# Shaping a nanobody against a bacterial thioredoxin

The target is a bacterial thioredoxin, a small protein from a family known for thiol-disulfide exchange. The site spans two helices and a short loop leading into one of them, and it mixes nonpolar and charged side chains.

Target sequence: MAGIQDVSSQAFDAVIRDSQVPVLVDFWADWCAPCKAMEPMLEEMNQLLGGRVRFVKVNVDEARQIAIRYQIQSVPTLLVFQAGRPVDTITGVPPRFTLRDRIEKHVL

Starting nanobody sequence: QVQLQESGGGLVQAGGSLRLSCAASGNTSRIIDTGWYRQAPGKERELVAGIAVAGNTGYADSVKGRFTISRDNAKNTVYLQMNSLKPEDTAVYYCAVLRYPSPDSPGIEEYWGQGTQVTVSS

Co-folded model of the target and the binder:
């Protein structure tokens, strides 16, 4: 495991609900080359912010009901959850400075 | 070591345009991301725009539609085209880069320029 946990549809609600810190969820798919290209950037952010933000990923083909519930219309999509609720959405692959800025706005 | 030199700042009337340049020199291999930040007096430094080596860009909401970031790889230079300038855009503008130092080195290095003043008069 590269430090970003793939979360099943069965585990998703508990991960979001029980986290003491914001949760960044990477919605991805096996067929999505940009999703795979973004993985090193997310791992870097995880190492820099791991104690203050929890990073997980969700395969949209394996957890379709989660993707439908949060209206995931394209991959990659990053959702930031705080206190069990989505607080930010980032679609596509952002530059590293942009991603860091968006995540840090939710970290206290 | 990477050195960054900003240029293109100055005084401009509201509604005007400026183009900032960030020229990188030194060990510029493995630069993976370039950003423009600004800091107005009494305020925290804030991100304005970013461009990744792959060409994807991102913008702060306050500048979307007015500012465009671009890169000329042959010159190792990143530009910020600033149109429809407002007095609220008055700040020192800094460029920054992220760099992987080598395959064997831990972490990402972050380098900053010294800044260029942009003043927008009403």
């Amino acid at each position: 495991m590269a430090g970003i946990q793939d979360v099943s549809s069965q585990a998703f609600d508990a991960v979001i609900r029980d986290s003491q810190v914001p949760v960044l969820v990477d919605f991805w798919a096996d067929w999505c080359a940009p999703c795979k290209a973004m993985e090193p950037m997310l791992e870097e952010m995880n190492q820099l912010l791991g104690g203050r933000v929890r990073f997980v990923k969700v395969n949209v083909d394996e957890a379709r009901q989660i993707a439908i519930r949060y209206q995931i219309q394209s991959v990659p999509t990053l959702l930031v959850f705080q206190a069990g609720r989505p607080v930010d959405t980032i679609t596509g692959v952002p530059p590293r400075f942009t991603l860091r800025d968006r995540i840090e706005k939710h970290v206290l | 070591q990477v050195q960054l030199q900003e240029s293109g700042g100055g005084l401009v009337q509201a509604g005007g345009s400026l183009r900032l340049s960030c020229a990188a020199s030194g060990n510029t291999s493995r630069i993976i991301d370039t950003g423009w930040y600004r800091q107005a007096p009494g305020k925290e430094r804030e991100l304005v725009a970013g461009i990744a080596v792959a060409g994807n860009t991102g913008y702060a909401d306050s500048v979307k539609g007015r500012f465009t970031i671009s890169r000329d790889n042959a010159k190792n230079t990143v530009y910020l085209q600033m149109n429809s300038l407002k007095p609220e855009d008055t700040a020192v503008y800094y460029c920054a880069v992220l760099r992987y130092p080598s395959p064997d080195s831990p972490g990402i290095e972050e380098y900053w320029g010294q800044g260029t003043q942009v003043t927008v008069s009403s």

Every structure and binding change described here is a computational prediction, not an experimental observation. Residues are numbered sequentially along each chain, without an antibody numbering scheme.

On the target, loop residues Val93 to Pro95 lead into a helix bearing Arg96, Phe97, Thr98, Arg100 and Asp101. The other helix presents Pro40, Glu43, Glu44 and Gln47. The starting nanobody surrounds the target's Phe97 with Asp33 from CDR1, Tyr37 and Leu47 from the framework, and Ala96 and Leu98 from CDR3. Each mutant is compared with the template, meaning the best design so far.

## CDR3 and the charged helix faces

With proline in place of the nanobody's Tyr100, the mutant comes out level with the template in the prediction. The tyrosine only grazes the target's Glu44, and proline makes no lasting contact. Elsewhere, the nanobody's Asp33 gains a salt bridge to the target's Arg96 but loses its packing on Pro95 and its hydrogen bond to the Phe97 backbone. The tyrosine ring seems to contribute little, and the template stays unchanged.

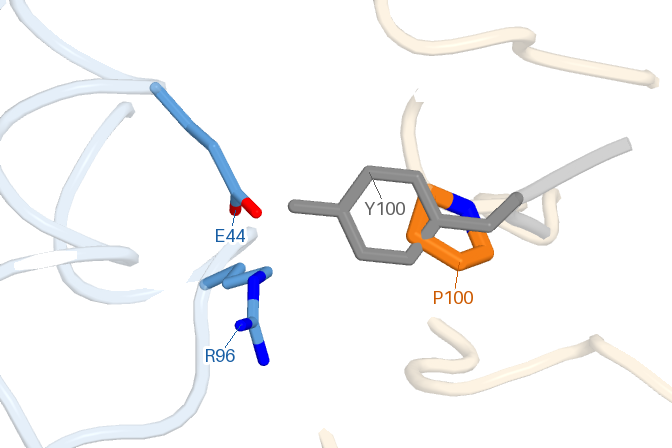
Proline in place of Tyr100 near Glu44 and Arg96, with the old side chain gray, the new one orange and target residues blue. Here and below, any dashes link polar atoms that lie close in one sampled model; the text follows the consensus of the predictions, so the two can differ.

Threonine in place of Ile108 comes out behind in the prediction. Isoleucine packs against the target's Glu44, whereas the mutant cannot be placed reliably on the target. Threonine is smaller and more polar, so the loss of nonpolar packing may be the cost in this setting.

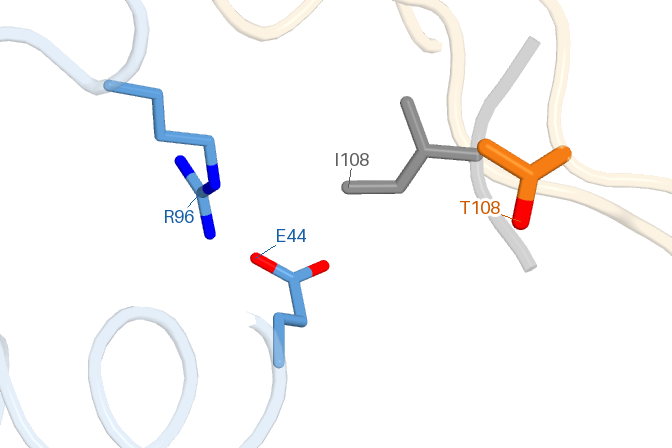
Threonine in place of Ile108, overlaid on the template's pose, with the target's Glu44 and Arg96.

Putting glutamine in place of Glu110 also leaves the mutant behind in the prediction. Glutamate forms a salt bridge with the target's Arg100, and the mutant's binding geometry is uncertain. Glutamine keeps nearly the same shape without the charge, which suggests that the charge is what counts.

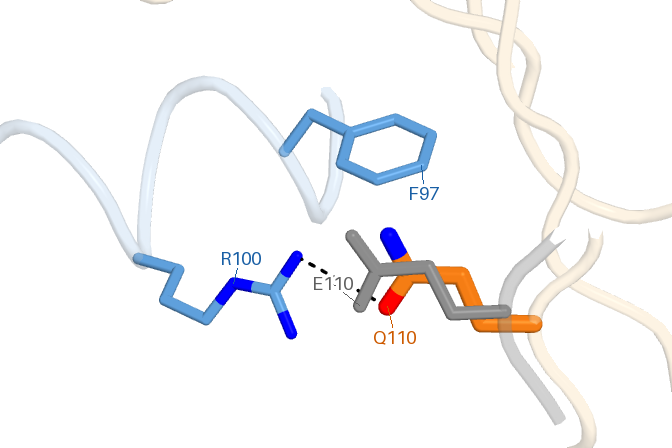
Glutamine in place of Glu110, with the target's Phe97 and Arg100.

## CDR2 and the surroundings of the target's Phe97

Glycine in place of Asn56 comes out far behind in the prediction. Asparagine hydrogen-bonds to the backbone of the target's Val93, and with glycine no dependable complex emerges. Removing the side chain probably takes away a foothold on the target's loop, and may also loosen CDR2.

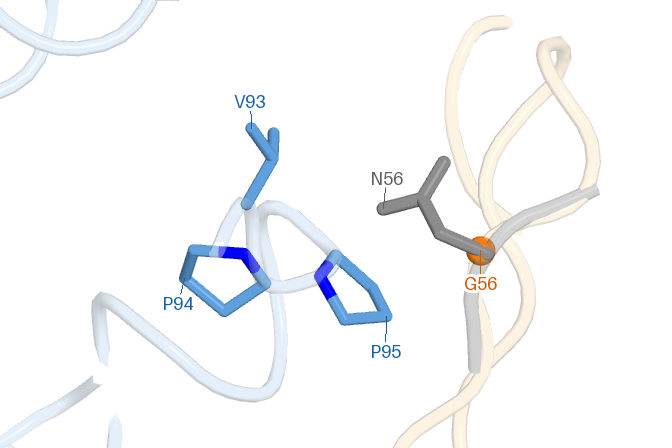
Glycine in place of Asn56, overlaid on the template's pose, with the target's Val93, Pro94 and Pro95.

The next mutant carries proline in place of Ala52 and arginine in place of Tyr100, and it falls far behind in the prediction. Alanine rests against the target's Pro95, while the tyrosine lies at the fringe. The mutant has no convincing placement. Proline could distort CDR2, or arginine could be repelled by the target's Arg96, but the two effects cannot be separated.

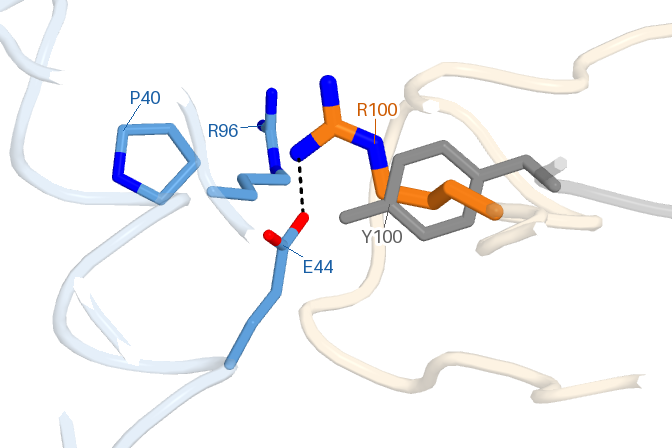
Arginine in place of Tyr100, with the target's Pro40, Glu44 and Arg96.

Histidine in place of Gly35, together with glutamate in place of Leu98, comes out well behind in the prediction. The glycine just reaches the target's Phe97, and the leucine lies against Arg96 and Phe97. The mutant's fit is unresolved. Added bulk and a charge beside the aromatic ring are both plausible causes.

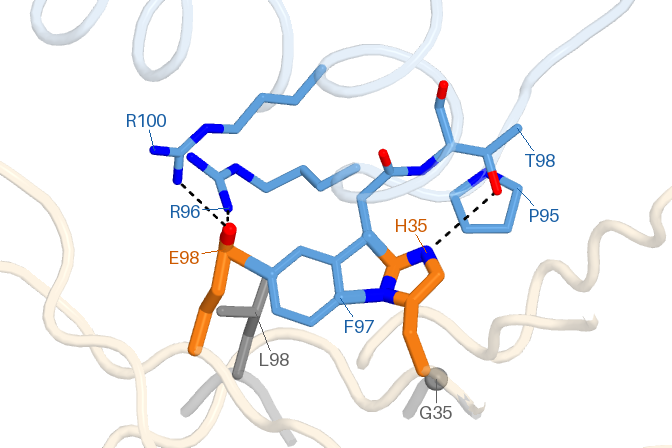
Glutamate in place of Leu98 and histidine in place of Gly35, with the target's Pro95 to Thr98 and Arg100.

With aspartate in place of the nanobody's Ala96, the mutant trails by a wide margin in the prediction. The alanine's methyl group touches the target's Phe97, and the mutant finds no reliable position. A carboxylate here would probably have to shed water with no charged partner to compensate.

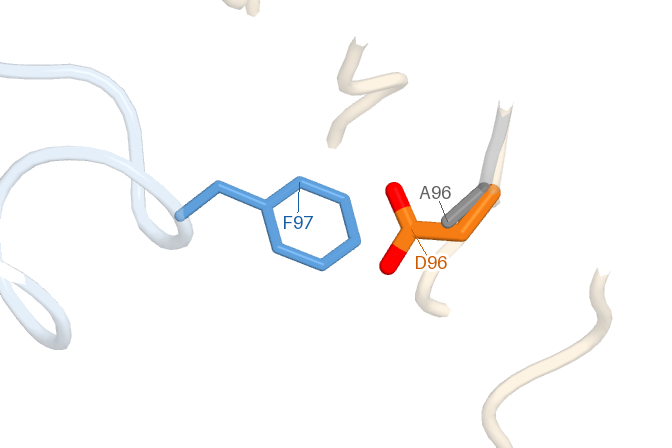
Aspartate in place of Ala96, overlaid on the template's pose, with the target's Phe97.

Phenylalanine in place of Gly50 ends up far behind in the prediction. Glycine sits at the edge of contact with the target's Pro95 and Thr98, and the mutant yields no trustworthy arrangement. The likely lesson is that a lightly touching glycine need not mark a cavity large enough for a ring.

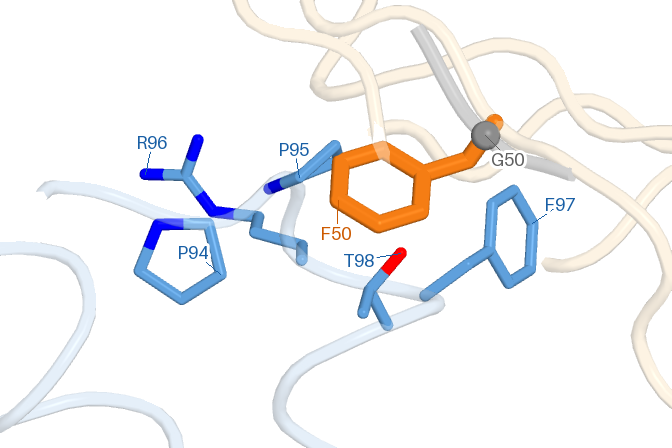
Phenylalanine in place of Gly50, overlaid on the template's pose, with the target's Pro94 to Thr98.

## The rim of the interface

A mutant with aspartate in place of Ala52, serine in place of Val53 and threonine in place of Ile108 comes out ahead in the prediction. Aspartate keeps the packing on the target's Pro95, position 53 stays out of steady contact, and threonine gives up the contact with the target's Glu44. The nanobody's Asn56 now packs against the target's Val93 instead of hydrogen-bonding to it.

These contacts do not explain the gain. Since threonine alone was unfavorable, the benefit presumably comes from the CDR2 substitutions or from the combination. All three enter the template.

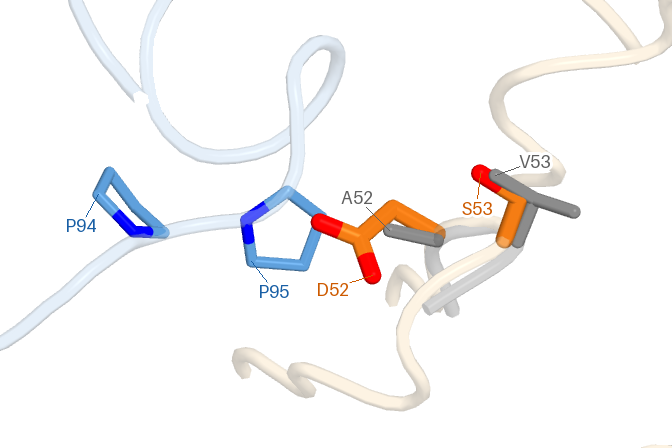
Aspartate in place of Ala52 and serine in place of Val53, with the target's Pro94 and Pro95.

Alanine in place of Leu98, paired with leucine in place of Gly107, moves ahead of this template in the prediction. Alanine still touches the target's Arg96 and Phe97. Where glycine made no lasting contact, leucine reaches the target's Glu44, Gln47 and Leu48. The nanobody's Thr108 now packs against that same Glu44 and hydrogen-bonds to it through both side chain and backbone, while the nanobody's Ile32 leaves the target's Arg96.

CDR3 appears to settle more fully against the Glu44 helix, though neither substitution can take the credit alone. Both are carried forward.

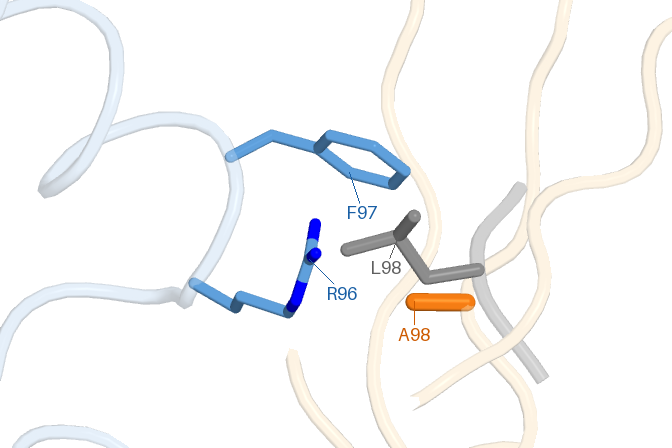
Alanine in place of Leu98, with the target's Arg96 and Phe97.

With leucine in place of Pro101, the mutant comes out ahead in the prediction. Neither residue holds a contact with the target. However, the nanobody's Pro106 now lies against the target's Pro40 and Glu43, and Leu107 lets go of the target's Leu48. The effect is probably indirect, with the removal of proline's backbone constraint letting CDR3 shift along the helix. This mutant becomes the template.

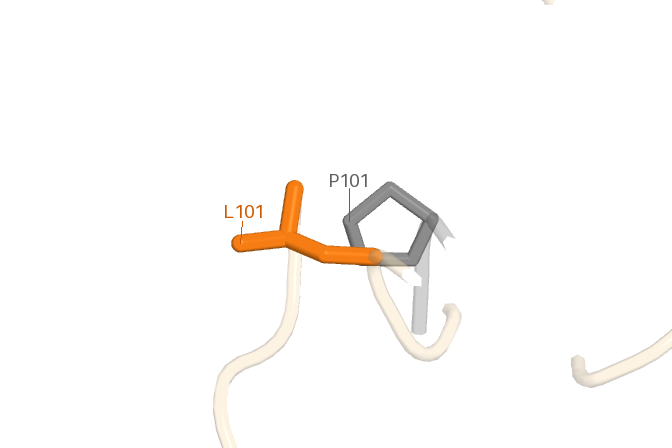
Leucine in place of Pro101, with no target residue near enough to be drawn.

Serine in place of Gly50 and glutamate in place of Asp52 together come out behind in the prediction. Serine packs on the target's Pro95 and Phe97 and hydrogen-bonds to Thr98, and glutamate retains the Pro95 contact. Yet the nanobody's Asn56 loses its packing on the target's Val93 and Pro95. The larger side chains may nudge CDR2 off the loop, so new contacts in one place can cost others nearby.

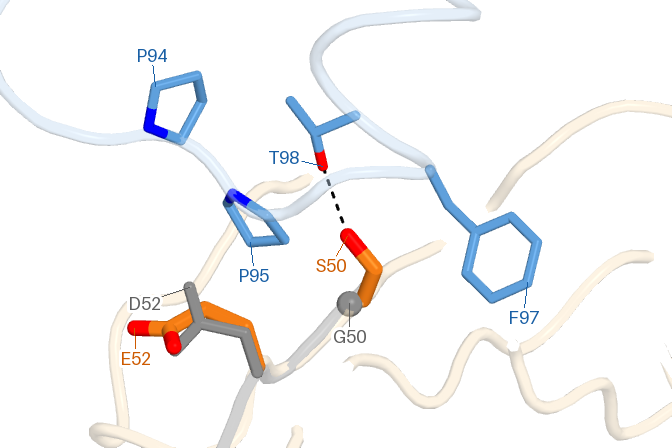
Serine in place of Gly50 and glutamate in place of Asp52, with the target's Pro94, Pro95, Phe97 and Thr98.

## CDR1 at the helix tip, CDR3 along the neighboring helix

Combining lysine in place of Asp33, phenylalanine in place of Ala96 and histidine in place of Tyr100 puts the mutant far behind in the prediction. In the template, Asp33 packs on the target's Pro95, Arg96 and Phe97 and hydrogen-bonds to the backbone of the last two. The alanine touches the target's Phe97, and the tyrosine brushes its Pro40. No credible complex is found for the mutant. Charge reversal and crowding are both suspects, but neither is isolated.

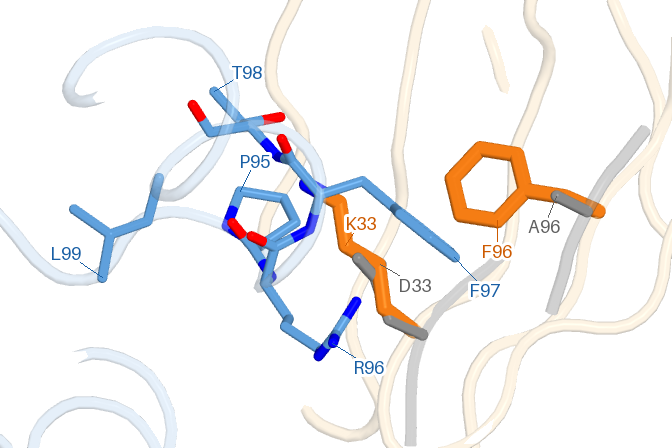
Lysine in place of Asp33 and phenylalanine in place of Ala96, overlaid on the template's pose, with the target's Pro95 to Leu99.

Leucine in place of Asp33, on its own, comes out far behind in the prediction. The mutant's placement is uncertain, and leucine cannot make aspartate's hydrogen bonds despite its similar shape. The first turn of a helix exposes backbone NH groups and carries a partial positive charge, so aspartate probably serves as a cap for this target helix.

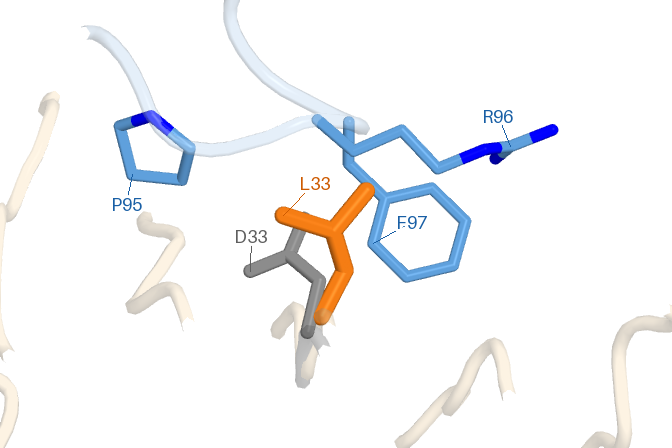
Leucine in place of Asp33, overlaid on the template's pose, with the target's Pro95, Arg96 and Phe97.

Glutamate in place of Asp33, with alanine in place of Leu107, also lags far behind in the prediction. The mutant lacks a well-defined fit. Glutamate keeps the charge but may be too long for the cap, while alanine may be too short to reach the target's Gln47, where leucine packs. Either could be responsible.

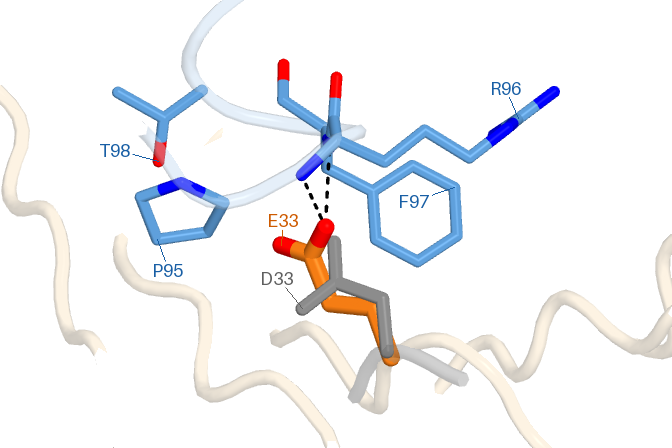
Glutamate in place of Asp33, with the target's Pro95 to Thr98.

Threonine in place of Ile51 and lysine in place of Pro106 leave the mutant behind in the prediction. Position 51 only skims the target's Pro95 with either residue. Lysine keeps proline's contact with the target's Pro40 but loses Glu43, forming no salt bridge despite the nearby acids, and the nanobody's Thr108 gains packing on the target's Arg96. Lost proline rigidity or weaker internal packing at position 51 could account for the result.

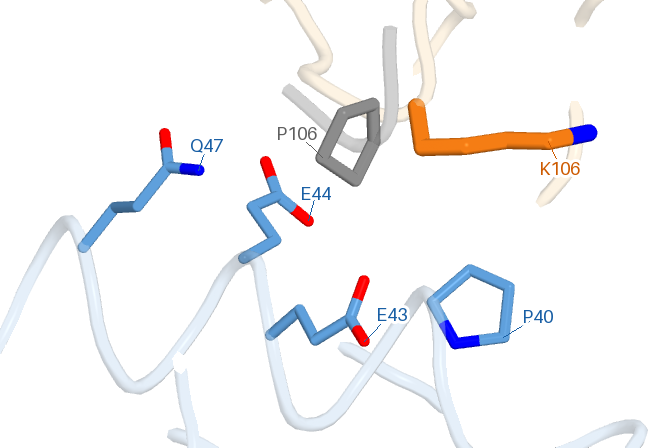
Lysine in place of Pro106, with the target's Pro40, Glu43, Glu44 and Gln47.

## What this thioredoxin surface asks of a binder

The best design is the template containing Asp52, Ser53, Ala98, Leu101, Leu107 and Thr108. It comes out far ahead of the starting nanobody in the prediction, with a confidently modelled interface.

Final nanobody sequence: QVQLQESGGGLVQAGGSLRLSCAASGNTSRIIDTGWYRQAPGKERELVAGIDSAGNTGYADSVKGRFTISRDNAKNTVYLQMNSLKPEDTAVYYCAVARYLSPDSPLTEEYWGQGTQVTVSS

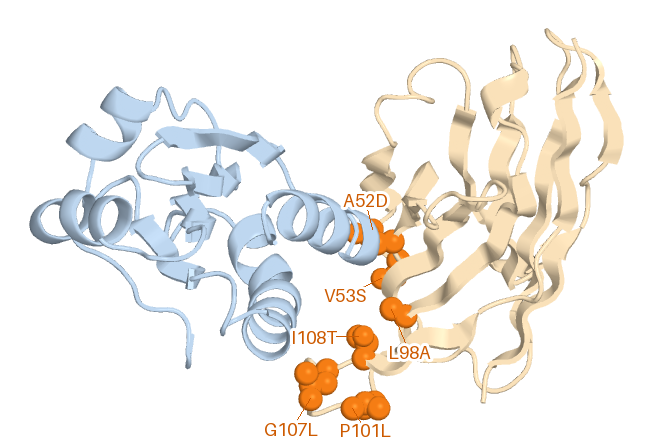
The final complex, with the target pale blue, the nanobody pale orange and side chains that differ from the start as orange spheres.

The predictions favor a snug, largely nonpolar enclosure for the target's Phe97, built from the nanobody's Tyr37, Leu47, Ala96 and Ala98. They favor acidic side chains at two nanobody positions: Asp33, facing the exposed backbone of the target's Arg96 and Phe97, and Glu110, which finally pairs with both Arg96 and Arg100 of the target.

Along the target's loop, they favor keeping Asn56 against Val93 and Pro95, beside Gly50 and a compact residue at position 52. On the neighboring helix, they favor a CDR3 that lays Pro106 on the target's Pro40 and Glu43, Leu107 on its Gln47, and Thr108 within hydrogen-bonding reach of its Glu44 and Arg96. Leucine at nanobody position 101 seems to support that arrangement from a distance.

On the nanobody, the predictions argue against a negative charge at position 96, a bulky ring at 50, removing the side chain at 56, neutralizing Glu110, or replacing Asp33 with a nonpolar residue.